# Fitting a minibinder to a carboxymuconolactone decarboxylase-like protein

A methionine, flexible and nonpolar, sits among the largely polar side chains of a helical site on the target, a carboxymuconolactone decarboxylase-like domain-containing protein from *Fundidesulfovibrio*. The binder is a helical miniprotein of 70 residues.

Target sequence: MAEDRIEAGRAVLASLDPGNEAMLRQAFDQTAPGMTEMILGFFGDVYARPGLPLRERMLVTLAALAALGHAQPQIAAHVKNALNVGLTREEIAEVFMQVSGYAGFPAALNALATARAVFEQDS

Starting binder: SNISPEQKKFLEERARNLVDYAFEKGESLDSKAISSAMWFIALFFGIDAEESEYLKQEYKRFYKEQKAAQ

Co-folded model of the target and the binder:
């Protein structure tokens, strides 16, 4: 049921950081009604699946966002989420270094610069 | 402070919406959920450190006002 997937997604986002949902609602509820629910549903449909542990899902997410080359707010948000679930700064940097071989150095360097800024704020 | 009147109004609106959210969810003034939300809001809206501090101060002020009115 739609509410079951929404509640599962809510739990996943809260486990990444308890502030995620409040931010999504601030950003989208007025401008794009229903977008927060679509995002919650996605996390319930995908991240809650048992086939990959949460840590591995965060690695995939960071790599995909970095490869886009211009998703810095999303990269920063998910770097913070990745740190919260126990990924190390070294592991996050390794993901973005690896992206350089597949999406090019500009995308990788942008992602690394974004991660550095988050690391400085996380101290 | 170099925050324009228009930007102050925007930050105050974000603060009031966070207070509404906090009371709806039963969050305390100092909840991690709210402080994290402010961090993400600053990231999403491109708010600098001075603006982020203004947002935090206004949230605390509005929260206390609403708590006292109950």

Every structure here is modelled, and every verdict on binding is a prediction from that model, not a measurement.

The methionine is target M23. Initially, F40 and F44 on the binder's second helix both rest against it, while R14 on the first helix hydrogen-bonds to target Q26. Each design mutates the running best, beginning with the starting binder.

## 1. R14→T + F44→Y

With R14→T + F44→Y, the modelled interaction gets stronger. Threonine keeps the hydrogen bond to target Q26 and also packs against it. Tyrosine retains phenylalanine's contacts with target M23 and F28, while exchanging A27 for P73. Aromatic rings pack well against prolines, which may help, but either mutation could be responsible. Both are carried forward.

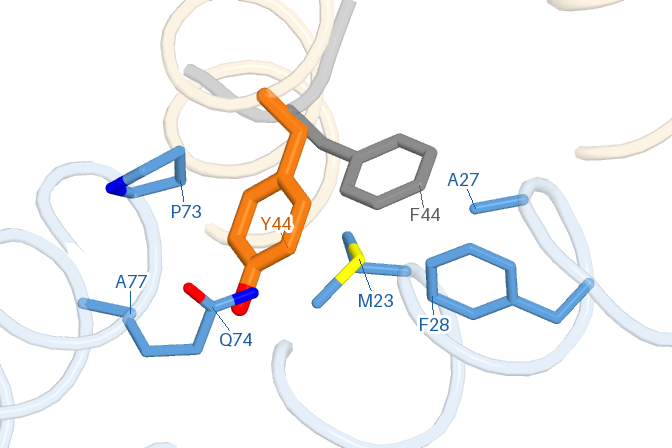
F44→Y, with the old side chain in gray, the new one in orange and target residues, including M23, F28 and P73, in blue. Dashes in these pictures mark polar contacts in a single prediction; the discussion ignores those that don't recur across predictions.

## 2. Y21→W

The calculation disfavors Y21→W. On the first helix, tyrosine lies against target A22 and R25, whereas tryptophan keeps only A22. Binder A37 also loses its contact with A22. The larger ring system may be unable to settle along the arginine as tyrosine does, and Y21 stays.

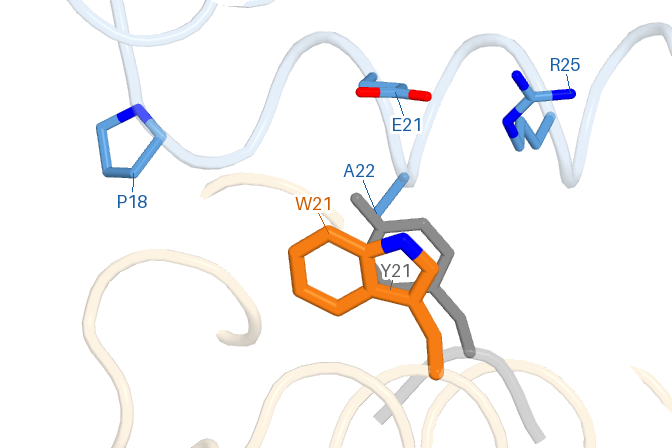
Y21→W beside target P18, E21, A22 and R25.

## 3. F40→E + Y44→T

F40→E + Y44→T makes the modelled interaction much weaker. F40 had spanned target D17, G19, N20, M23, A77 and K80, and Y44 had covered M23, F28 and P73. The new complex cannot be placed reliably, so its contacts are unknown. Replacing both rings with polar groups plausibly removes the nonpolar cover over M23. The pair is discarded.

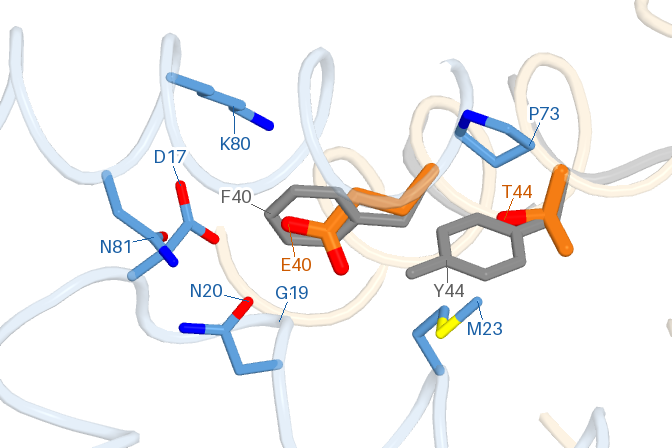
F40→E + Y44→T near target D17, M23, P73 and K80.

## 4. F40→L

On its own, F40→L strengthens the modelled interaction. Leucine holds on to target D17, G19, N20 and M23 but no longer reaches A77 or K80. Binder W39 loses target V118, and binder L43 loses target A77. These losses do not explain the gain, though a smaller hydrophobic side chain may sit here with less strain. This design becomes the running best.

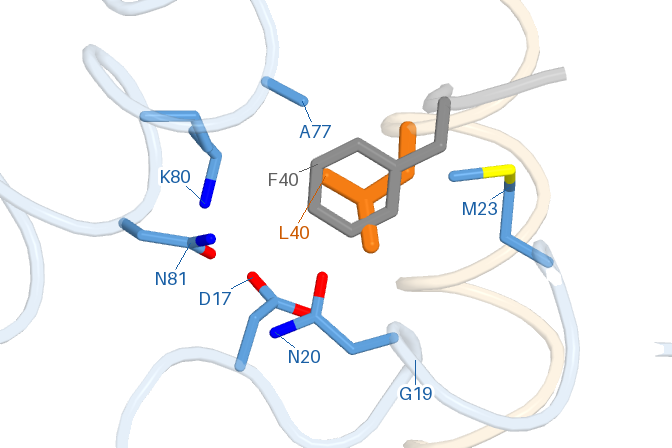
F40→L among target D17, G19, N20, M23, A77 and K80.

## 5. Y21→L

Y21→L is strongly disfavored by the calculation. Like tryptophan, leucine touches target A22 but gives up R25, and binder A37 slips away from target M23. Since leucine fares worse than tryptophan, an aromatic face probably matters here, with tyrosine the closest fit of those tried. The mutation is dropped.

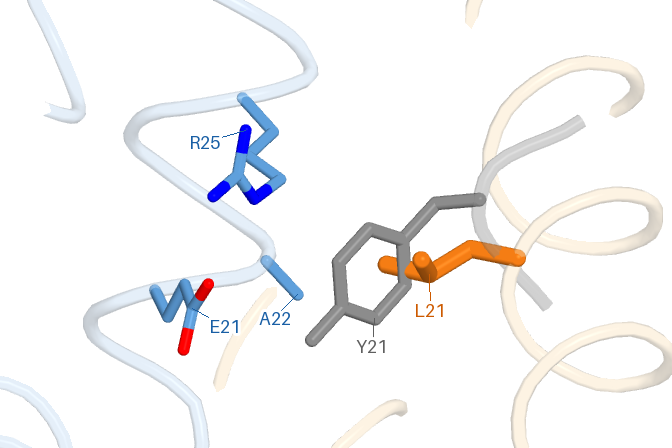
Y21→L next to target E21, A22 and R25.

## 6. L40→G

The modelled interaction weakens with L40→G. Leucine's packing on target D17, G19, N20 and M23 gives way to glancing contact with M23 and K80. Binder N17 and S36 gain hydrogen bonds to target Q26 and K80, respectively, but binder Y21, A37 and Y44 all lose packing. The new bonds apparently cannot offset the missing side chain, and glycine also tends to destabilize helices. L40 remains.

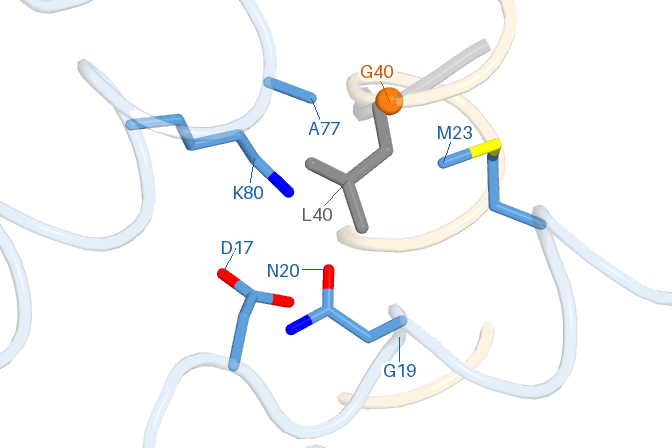
L40→G opposite target D17, G19, N20, M23 and K80.

## 7. N17→I + L40→F

For N17→I + L40→F, the calculation returns a weaker interaction. On the first helix, asparagine hydrogen-bonds to target Q30 and the backbone of Q26; isoleucine, with no polar side-chain group, merely packs on Q26. Phenylalanine regains target A77 and K80, but binder A37 loses target M23 and binder Y44 loses its hydrogen bond to target Q74. Design 4 already preferred leucine, so the cost of I17 alone is uncertain. Neither mutation is kept.

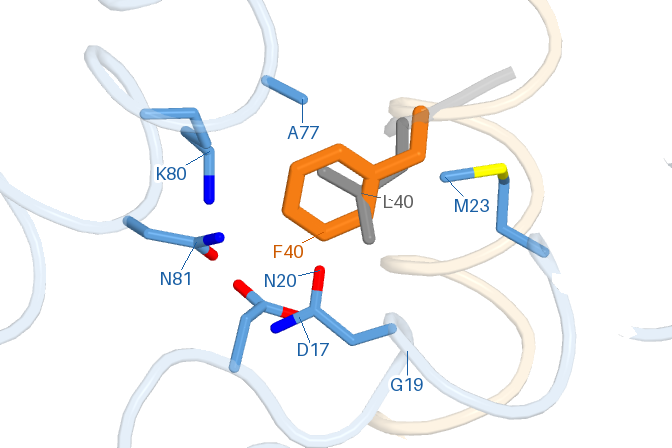
L40→F among target D17, N20, M23, A77 and K80.

## 8. L40→T + Y44→G

L40→T + Y44→G sharply weakens the modelled interaction. Both original side chains covered target M23, and tyrosine also reached F28, P73 and Q74. As in design 3, no dependable binding arrangement emerges, suggesting that the interface cannot spare hydrophobic bulk at both positions at once. The running best is unchanged.

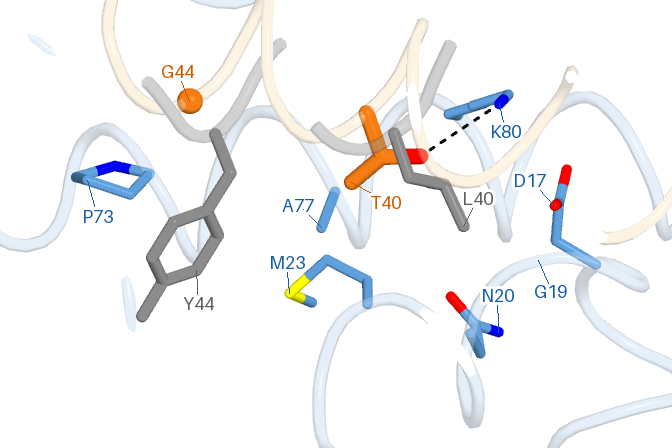
L40→T + Y44→G near target N20, M23, P73 and A77.

## 9. I41→T + L43→I

The calculation strongly favors I41→T + L43→I. At position 41, on the second helix, packing against target M23 and Q26 is replaced by a hydrogen bond to Q26, whose amide is a natural partner for a hydroxyl. At position 43, isoleucine keeps target A76 and trades K80 for P73, a more wholly nonpolar neighbor. Either could contribute, and the pair enters the running best together.

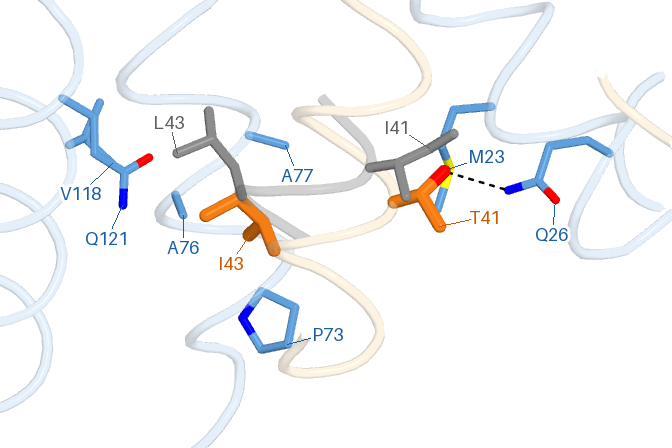
I41→T + L43→I with target M23, Q26, P73 and A76.

## 10. N17→D + I43→M

After N17→D + I43→M, the modelled interaction is weaker. Aspartate still touches target Q26 but loses the hydrogen bonds to its backbone and to Q30, perhaps because, like isoleucine, it lacks asparagine's donor group. Methionine keeps target A76 but loses P73. The two effects cannot be separated, and both mutations are set aside.

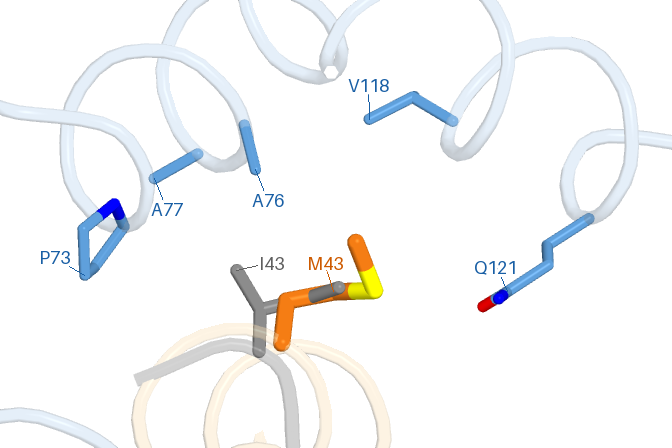
I43→M near target P73, A76, A77 and V118.

## 11. Q57→E

Q57→E leaves the modelled interaction essentially unchanged. The position lies on the third helix, where neither glutamine nor glutamate makes lasting contact with the target, so the added charge presumably has little to act on. Q57 is retained.

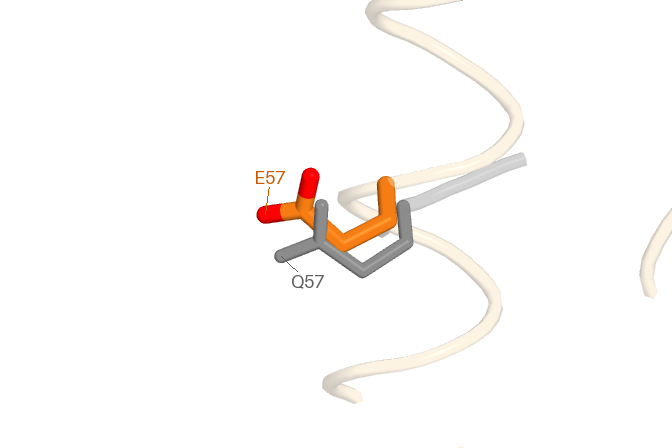
Q57→E, with no target residue close enough to be drawn.

## 12. T41→W + I43→L

A much weaker modelled interaction follows T41→W + I43→L. Tryptophan maintains a hydrogen bond to target Q26 and adds packing on M23, while leucine moves from P73 and A76 to V118. Binder W39 and L40 gain contacts, and binder K25 escapes the like charge of target R10, but binder N17 loses its hydrogen bonds. The bulky indole may push the binder out of register, although leucine could share the blame. Neither is adopted.

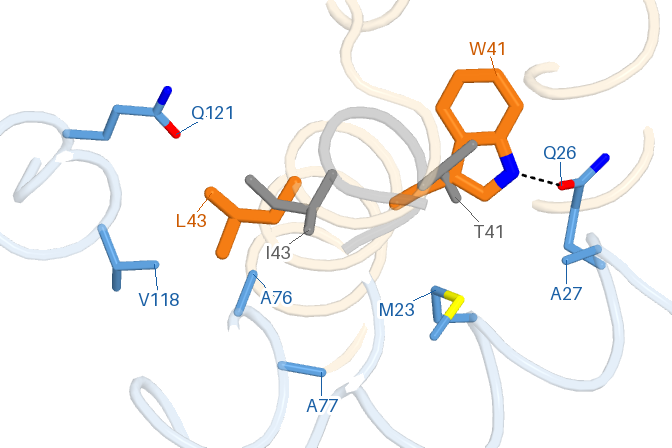
T41→W + I43→L with target M23, Q26, A76 and V118.

## 13. W39→F

W39→F is favored by the calculation. On the second helix, phenylalanine keeps tryptophan's packing on target K80 and Q121, gives up V118 and the hydrogen bond to Q121, and reaches D122. Binder I43 picks up V118, and binder L40 gains target D17 and K80 while losing A77; binder A33 leaves target P18. The smaller ring seems to let its neighbors settle more snugly. This design is the new running best.

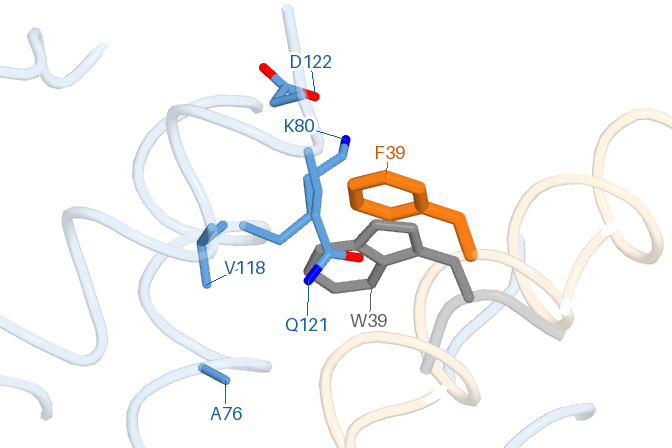
W39→F beside target K80, V118, Q121 and D122.

## 14. A33→N + A42→L

With A33→N + A42→L, the modelled interaction gets weaker. Both alanines, on the second helix, only graze the target. Asparagine now packs on target P18 and leucine on Q121, so the contacts offer no clear explanation, although asparagine is a poorer helix former than alanine. The alanines stay.

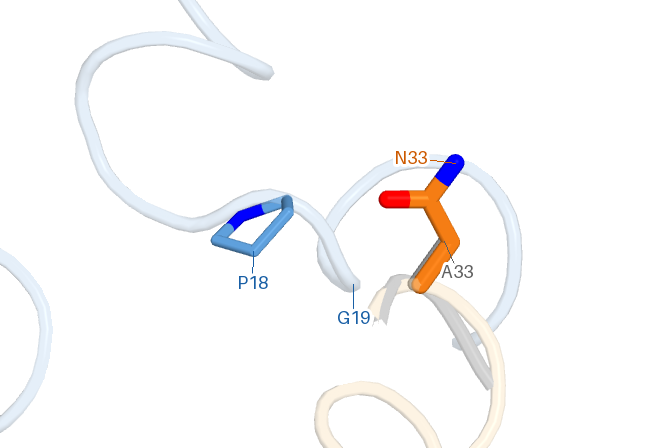
A33→N near target P18 and G19.

## 15. K32→Y + L40→D

The calculation heavily disfavors K32→Y + L40→D. On the second helix, tyrosine preserves lysine's contact with target P18 and hydrogen-bonds to D17. Aspartate keeps target M23 and forms a salt bridge with K80, but abandons D17, G19 and N20. Binder S36 gains hydrogen bonds, while binder F39 and I43 lose packing. Burying a carboxylate near target D17 probably costs more than the salt bridge repays, though its effect is not isolated. The pair is rejected.

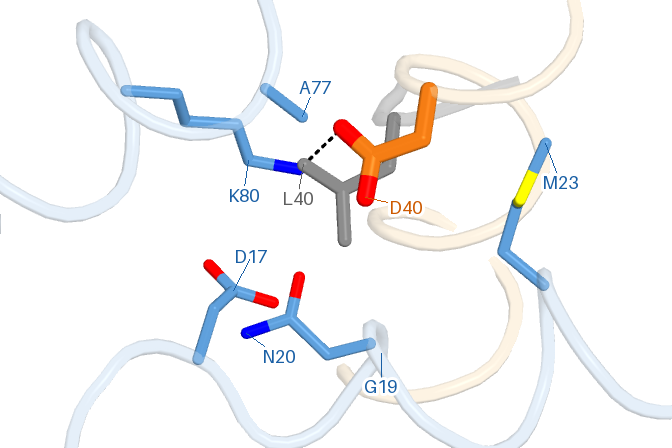
L40→D among target D17, N20, M23 and K80.

## 16. L40→V + I43→V

L40→V + I43→V leaves the modelled interaction far weaker. V40 keeps target D17 and M23 but falls short of G19, N20 and K80. V43 touches target A76 and V118 but loses Q121, and binder A37 parts from target M23. Both valines are hydrophobic, so shorter reach is a likely cause. Neither is carried forward.

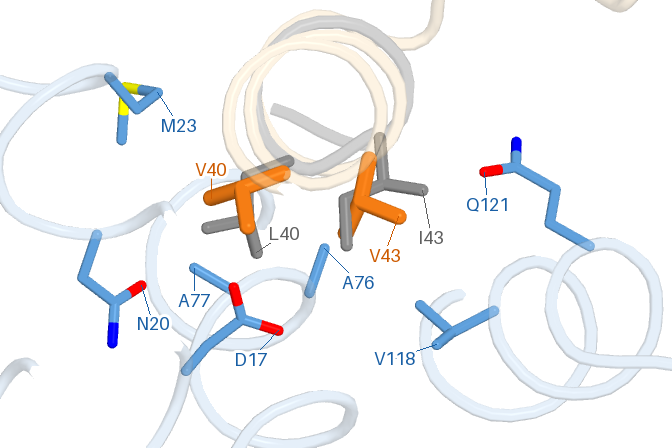
L40→V + I43→V with target D17, M23, A76 and V118.

## What the target wants from a binder

Design 13 is the best overall, with a confidently modelled interface and a predicted interaction far stronger than at the start. It carries R14→T + W39→F + F40→L + I41→T + L43→I + F44→Y.

Final binder: SNISPEQKKFLEETARNLVDYAFEKGESLDSKAISSAMFLTAIYFGIDAEESEYLKQEYKRFYKEQKAAQ

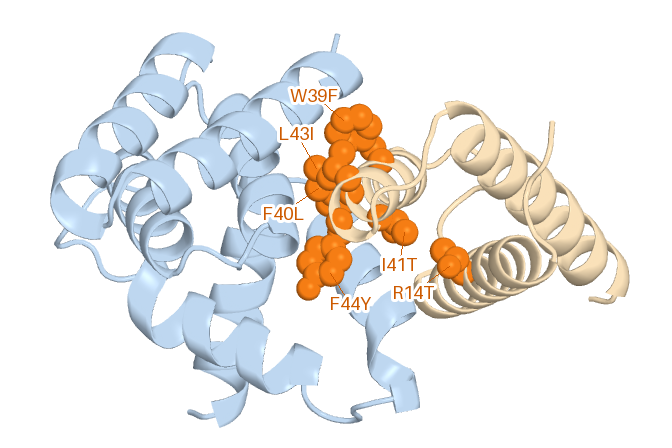
The final complex, with the target in pale blue, the binder in pale orange and side chains that differ from the start as orange spheres.

The predictions favor a well-fitted nonpolar face on the binder's second helix. Leucine at 40 and tyrosine at 44 cover target M23, with the tyrosine also hydrogen-bonding to Q74. Phenylalanine at 39 lies against target K80, Q121 and D122, and isoleucine at 43 against A76 and V118. Around target Q26, they favor small polar partners, threonine at 41 and asparagine at 17, while position 21 prefers tyrosine along target A22 and R25. The preferences at 17, 41, 43 and 44 rest on paired mutations and are less certain.

The calculations disfavor designs that shrink position 40 below leucine or give it a negative charge, strip bulk from 40 and 44 together, or replace Y21. Extra size is no remedy: tryptophan loses to smaller rings at 21 and 39, and added contacts or hydrogen bonds repeatedly accompany a weaker predicted interaction.